# A nanobody against an archaeal DUF86 protein

The target was an archaeal DUF86 domain-containing protein: MKADRERLAKIIGDIEKYFADLEVLDLRRQDLSEKRNFYAASMLLFSLLNRMIDLGEELVFMKKLSIPDSYKMIFTLLARGKIISQSQATKLIDLVHARNLLAHEYQDFGEEEVWEILQQVVVIKEFVDSAKNIIKSHKE

The starting binder was a nanobody (VHH): QVQLVESGGGLVQAGGSLRLSCAASGSSISYLVVGWYRQAPGKQRELVAAIGLFGTTNYADSVKGRFTLSRDNAKNTVYLQMNSLKPEDTAVYYCNVRFPNRYWGQGTQVTVSS

Here is the predicted structure of the unmutated complex.
Amino acid sequence: MKADRERLAKIIGDIEKYFADLEVLDLRRQDLSEKRNFYAASMLLFSLLNRMIDLGEELVFMKKLSIPDSYKMIFTLLARGKIISQSQATKLIDLVHARNLLAHEYQDFGEEEVWEILQQVVVIKEFVDSAKNIIKSHKE
Amino acid sequence: QVQLVESGGGLVQAGGSLRLSCAASGSSISYLVVGWYRQAPGKQRELVAAIGLFGTTNYADSVKGRFTLSRDNAKNTVYLQMNSLKPEDTAVYYCNVRFPNRYWGQGTQVTVSS
């Protein structure tokens, strides 16, 4: 119980920190042509998306939902449990796909793909807000 | 898509105060990184202050301690409170969404007279 709340707080705090770091970079599309911006953005996005998945896993556990057999199933379960909307789940599942692309070392992942992910990650803020509301309700 | 309307600019004596407002429509400001930029004649546009997705504020060194950025989610509006104004603060002030996509307001003139 204490460990669950401490783990959730750490995960949310890390998400907020990674967003703050991205905000400090203040990247435009053309800034990604510089390799240090590209790698910094890519690393921050990968870290952010992994913590998004971690938050989803902790919520599935806290709400005693089924055991997911994939990262994508986490968000399907959260939508079925009405913890997030179906629209949120669809966007978060797309970000699971983006996380898998970022994990690859192949050359066909480039500036445009990183830029597209950057445009999509704001849904994670919406997810964090949903998670905070669930945590508040669980305490009561 | 996102529209930004600035207000609150004007002429003020040095040492005075102004409050700029940036009203957003088309999206909730709780999902936007909003900033204020300014551009003085003959100078490049510079960041003055920004408020992040989770409420963290960041200020240019030249305005720290004098300017305060805040937001009111119910009114979908970001405020820049400018105190202890100096003639050097004279500029067109632009509200801007920095994230996820960039959108600019049309700007509001602030003129600080000695």

Numbering runs sequentially along each chain and follows no antibody scheme. The site was mostly helical, with the target's nonpolar Phe19, Val122 and Val128 lying among Glu16, Glu23, Lys125 and Glu126. The binder's CDR1 and CDR2 sat on these helices, while CDR3 also reached a target loop carrying Asp26 and Arg28. The structures and binding effects described here, however plausible, were all computed and not measured.

## The CDR1 contact and its neighbouring loops

Round 1 combined Y31L, T56R and N101D. Once they were made, the predicted interaction was strengthened, and this became the running best. Leu31 kept the tyrosine's contacts with target Lys125 and Glu126 but not Val122, and position 56 had no lasting partner before or after. Asn101 had hydrogen-bonded to target Gln119, whereas Asp101 lay against Trp115. The binder's Phe99 gained target Leu22 and its Pro100 gained Val122, while its Arg98 eased off Asp26. CDR3 may have seated better, but no single mutation could be credited.

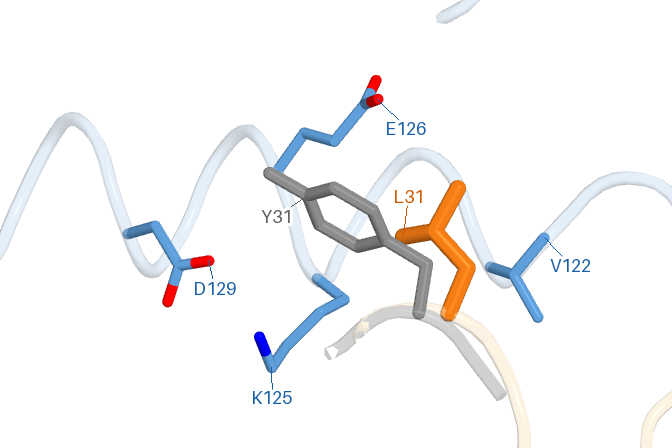
Y31L beside target Val122, Lys125 and Glu126, with the old side chain gray, the new one orange and target residues blue. Only one of the repeated predictions is pictured each time, with dashes for its possible hydrogen bonds; the text counts only contacts that most of the models share.

In round 2, L31M was predicted to reduce affinity compared with the running best. Methionine added target Val122 to the leucine's contacts, but the binder's Phe99 lost target Leu22. The longer side chain may have gained its contact at the expense of CDR3.

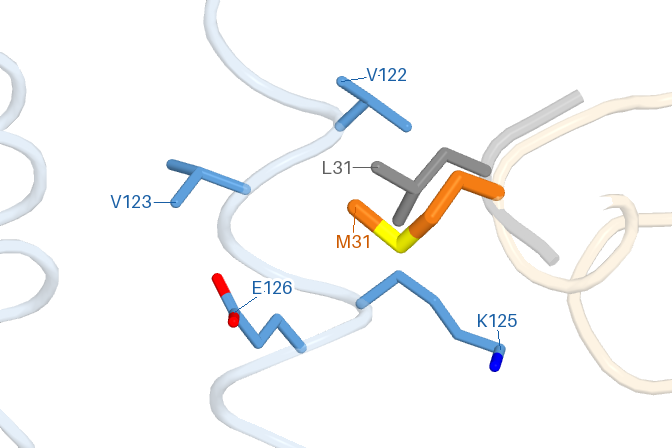
L31M beside target Val122, Val123, Lys125 and Glu126.

## CDR2, CDR3 and the Asp26 loop

Round 3 brought F54M, P100R and R102F, which left the modelled hold on the target far looser. Phe54 had rested against target Glu16, Phe19, Lys125 and Val128, Pro100 against target Gln119 and Val122, and Arg102 had formed a salt bridge with target Asp26. The variant could not be placed reliably, and the damage could not be divided among the mutations.

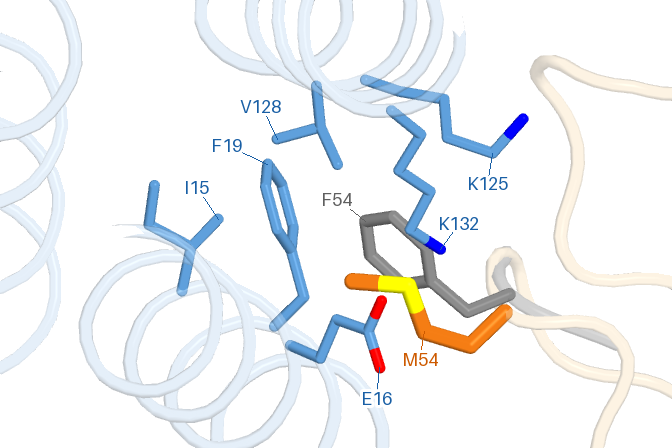
F54M laid onto the earlier pose, near target Glu16, Phe19, Lys125 and Val128.

Swapping in R102N in round 4 gave a weaker predicted binder. Asparagine still touched target Arg28 but lost both the salt bridge to Asp26 and the hydrogen bond to its backbone, and the binder's Phe99 slipped off target Leu22. New contacts from Arg98 to target Arg28 and from Asp101 to target Gln119 apparently did not compensate.

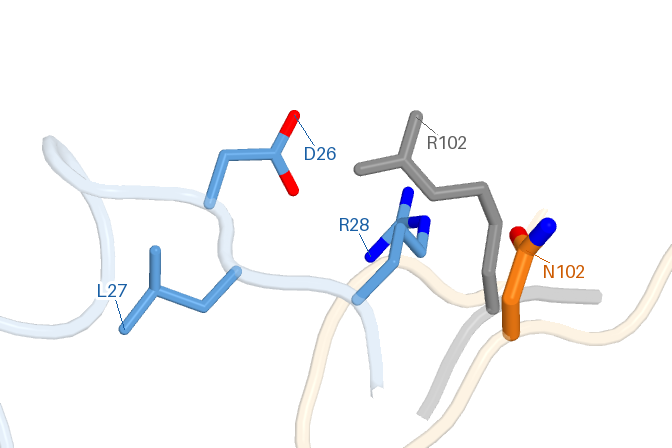
R102N beside target Asp26, Leu27 and Arg28.

Once L53V, F99P and D101E were made in round 5, the computed interaction was badly undermined, and no dependable complex emerged. Leu53 had touched target Phe19 and made a backbone hydrogen bond to Glu23, Phe99 had covered target Phe19, Leu22 and Val122, and Asp101 had met target Trp115. Lost nonpolar packing was a plausible cause, though none of the mutations was tested alone.

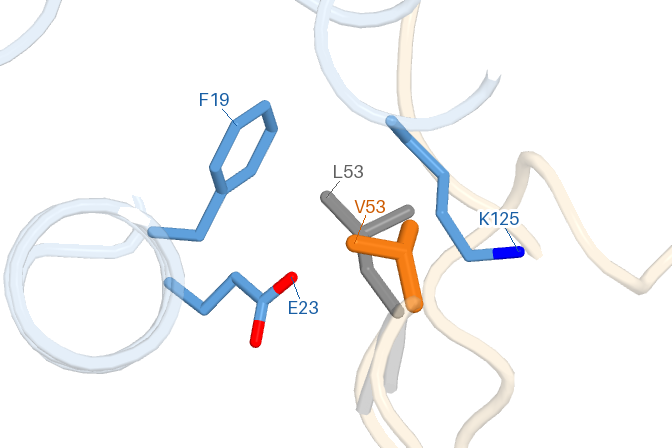
L53V beside target Phe19, Glu23 and Lys125.

## The helical face around Phe19 and Glu23

In round 6, F54H was predicted to reduce affinity sharply against the running best. With no trustworthy placement, there were no new contacts to inspect. Histidine kept a flat ring, but a smaller, more polar one, which probably suited target Phe19 and Val128 poorly.

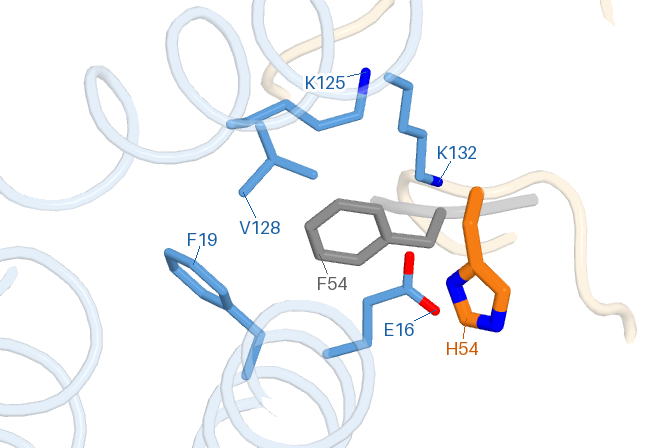
F54H laid onto the earlier pose, near target Phe19, Lys125 and Val128.

F54V, in round 7, left the predicted hold much looser, again without a settled binding mode. Valine is nonpolar but short, so it presumably could not span the surface from target Phe19 to Val128 as the phenyl ring had.

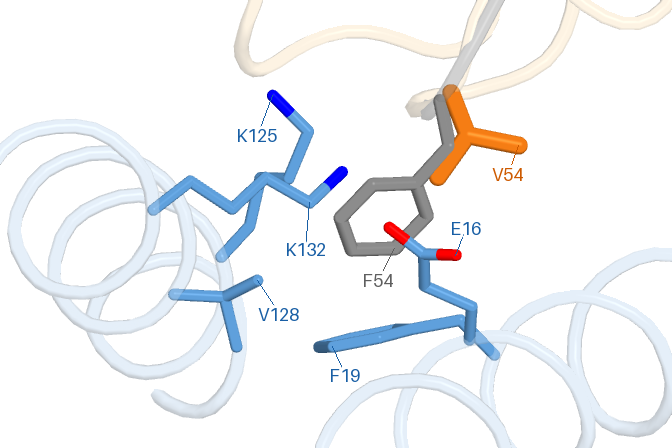
F54V among target Glu16, Phe19, Lys125 and Val128.

Swapping in V33I in round 8 produced a far weaker binder in the prediction. Both side chains lay against target Glu23. The binder's Leu53 gained target Lys125 and its Arg98 regained Asp26, but its Phe99 lost Leu22 and its Pro100 no longer rested on Gln119 or Val122. The small addition of bulk seemed to shift the binder enough to unseat CDR3.

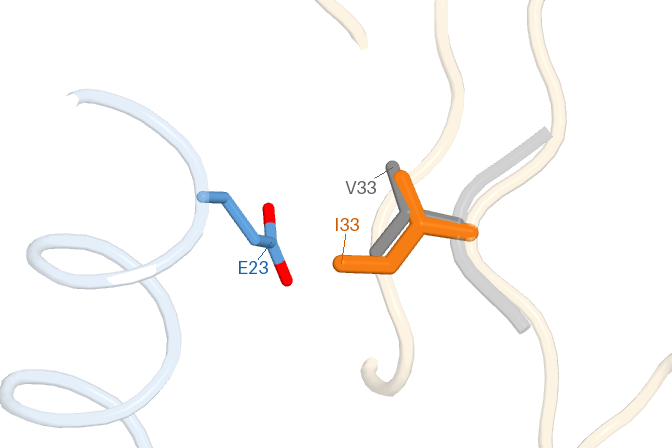
V33I beside target Glu23.

With F54Q made in round 9, the modelled interaction was severely undermined and the binder's position became uncertain. Glutamine had reasonable length, but its flexible, polar amide was probably a poor substitute for a ring against target Phe19 and Val128.

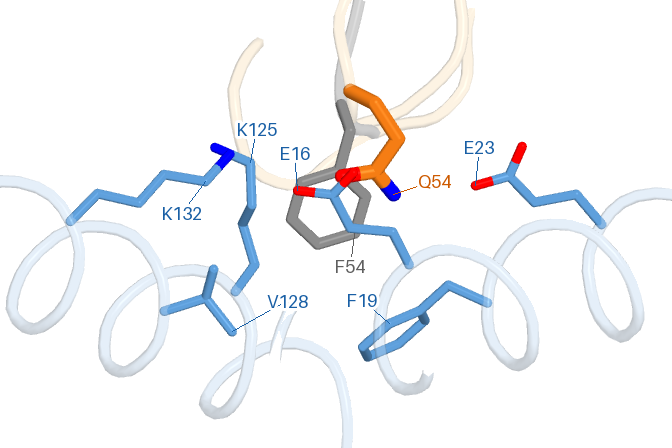
F54Q laid onto the earlier pose, near target Glu16, Phe19 and Val128.

## Across the site, from Gln119 and Asp26 to Val128

In round 10, P100Y was predicted to lower affinity greatly relative to the running best, and it yielded no credible complex. Proline had fitted against target Gln119 and Val122, with a backbone hydrogen bond to Gln119. Tyrosine probably added too much bulk while removing a restraint on the loop.

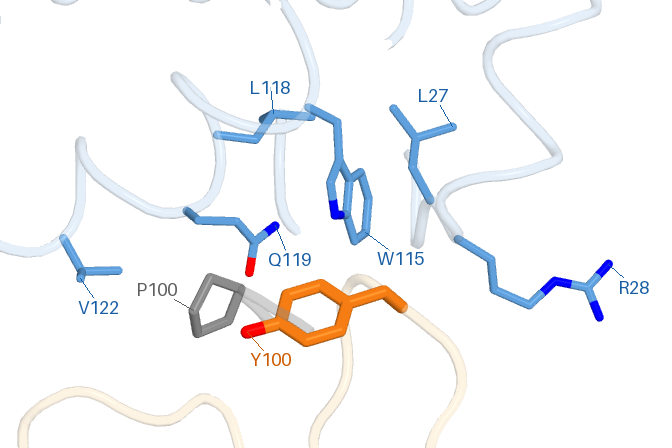
P100Y laid onto the earlier pose, near target Trp115, Gln119 and Val122.

R102H, in round 11, left the computed hold tighter and joined the running best. Histidine replaced the salt bridge with a hydrogen bond to target Asp26 and stayed against Arg28. The binder's Leu53 also gained target Lys125, and its Phe99 gained Leu118. Being mostly neutral, histidine probably relieved the repulsion between the two arginines while keeping a link to Asp26, which asparagine had failed to do.

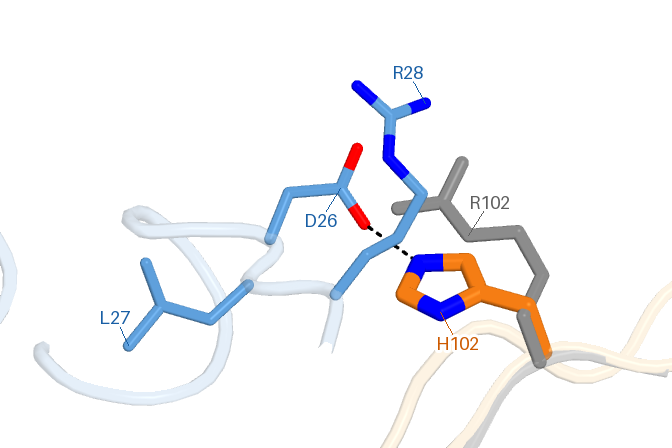
R102H beside target Asp26, Leu27 and Arg28.

Swapping F54I into this new running best in round 12 made a much weaker predicted binder, with no reliable placement. Isoleucine is strongly hydrophobic but branched, so the result suggested that the surface around target Phe19 needed the ring's flat shape as well.

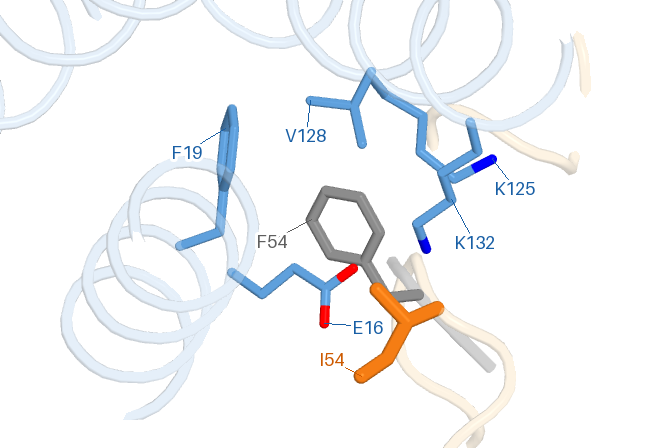
F54I laid onto the earlier pose, near target Phe19, Lys125 and Val128.

Once P100R was made alone in round 13, the predicted interaction was greatly weakened. Arginine still touched target Gln119 but lost the backbone hydrogen bond and the Val122 contact. The binder's Arg98 and Phe99 picked up target Asp26, while its Leu53 lost Lys125 and its Asp101 lost Trp115. Without proline, CDR3 appeared to drift from the helix toward the target's loop.

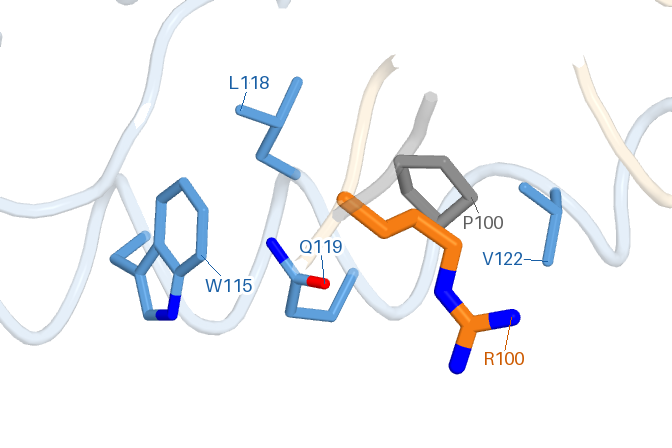
P100R beside target Trp115, Leu118, Gln119 and Val122.

## The three CDRs against the helices

Round 14 combined L31S, R98K and F99Y, which were predicted to reduce affinity steeply. In the running best, Leu31 lay on target Val122, Lys125 and Glu126, Arg98 only grazed target Asp26, and Phe99 sat among target Phe19, Leu22, Glu23, Leu118 and Val122. The variant found no convincing position. A hydroxyl in that largely nonpolar patch may have been costly, but so may the shrinking of residue 31, and the effects were not separated.

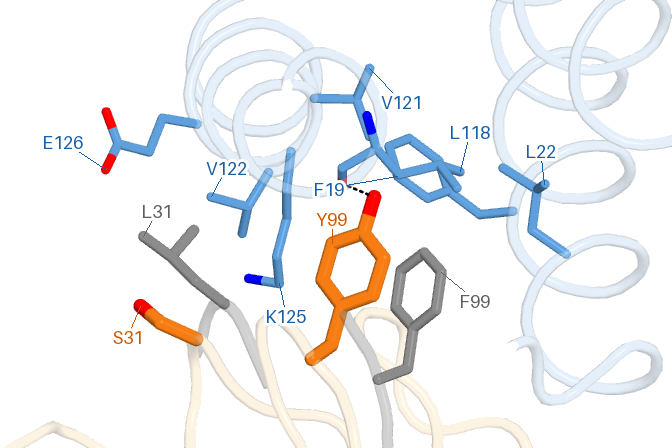
F99Y and L31S with target Phe19, Leu22, Leu118, Val122, Lys125 and Glu126.

G52P, in round 15, left the modelled hold tighter and was carried forward. Glycine and proline alike merely brushed target Glu23, so the contacts did not explain the gain. Proline may have stiffened CDR2 just ahead of the binder's Leu53 and Phe54.

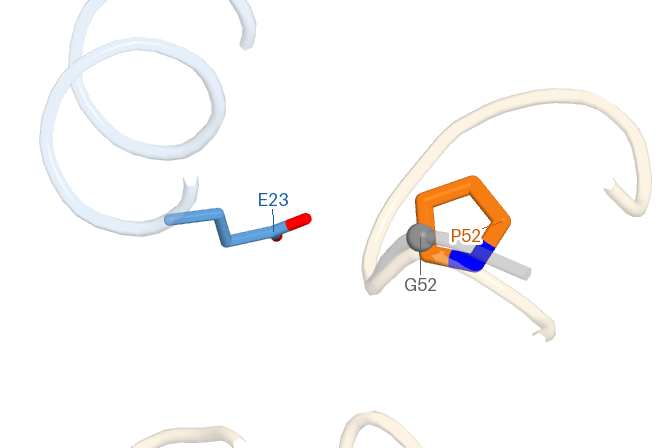
G52P beside target Glu23.

Swapping in F54R in round 16 left a far weaker predicted binder that could not be positioned with confidence. Although target Glu16 offered an opposite charge, arginine probably fitted poorly against nonpolar Phe19 and Val128 and beside positive Lys125.

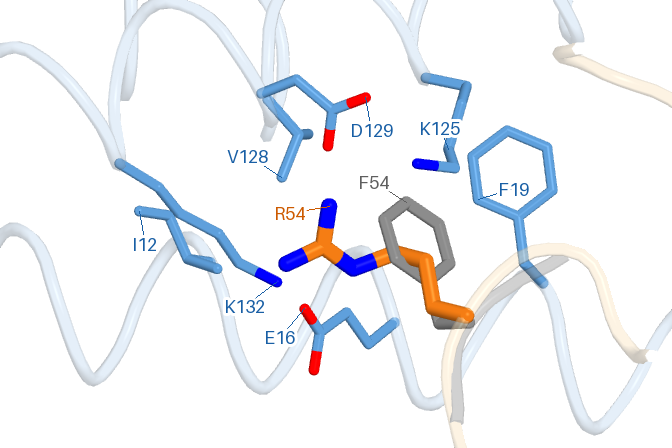
F54R laid onto the earlier pose, near target Glu16, Phe19, Lys125 and Val128.

When P100R was made again in round 17, now with Pro52 present, the computed interaction was heavily undermined, this time without a dependable complex. The CDR2 change apparently could not offset the loss of Pro100's fit against target Gln119 and Val122.

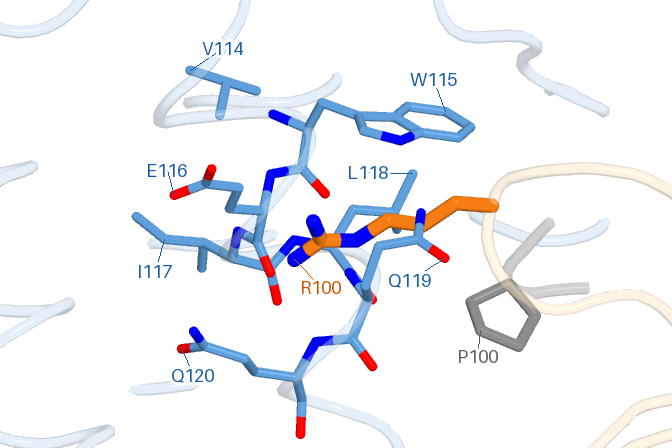
P100R laid onto the earlier pose, near target Trp115, Leu118 and Gln119.

## The whole interface

The best design came from round 15, carried Y31L, G52P, T56R, N101D and R102H, and was predicted to bind far better than the start, with a confidently modelled interface: QVQLVESGGGLVQAGGSLRLSCAASGSSISLLVVGWYRQAPGKQRELVAAIPLFGRTNYADSVKGRFTLSRDNAKNTVYLQMNSLKPEDTAVYYCNVRFPDHYWGQGTQVTVSS

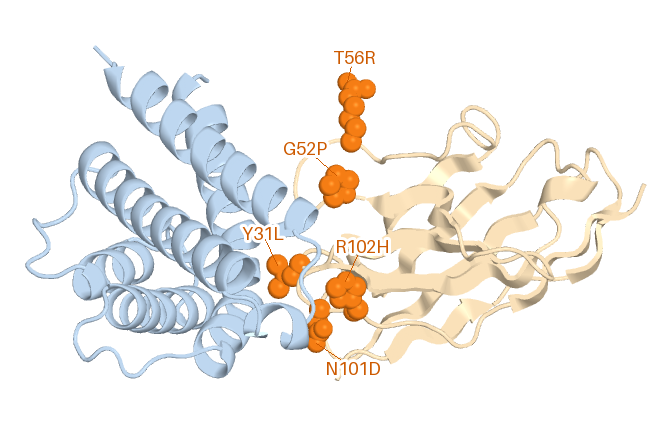
The final complex, with the target pale blue, the binder pale orange and side chains that differ from the start as orange spheres.

The predictions favored a nonpolar core, with the binder's Leu53, Phe54 and Phe99 gathered around target Phe19. Position 54 needed phenylalanine, as every aliphatic, polar or charged replacement tried fared far worse. They also favored proline at binder position 100, against target Gln119 and Val122, and at 52, where it probably shaped the loop.

Around that core, the preferred binder residues were leucine over methionine at 31, valine over isoleucine at 33, and histidine at 102, which could hydrogen-bond to target Asp26 without setting a full positive charge beside Arg28. The changes to avoid, by these predictions, were removing the phenyl ring at 54, adding bulk at 33 or 100, and giving up the link from 102 to target Asp26.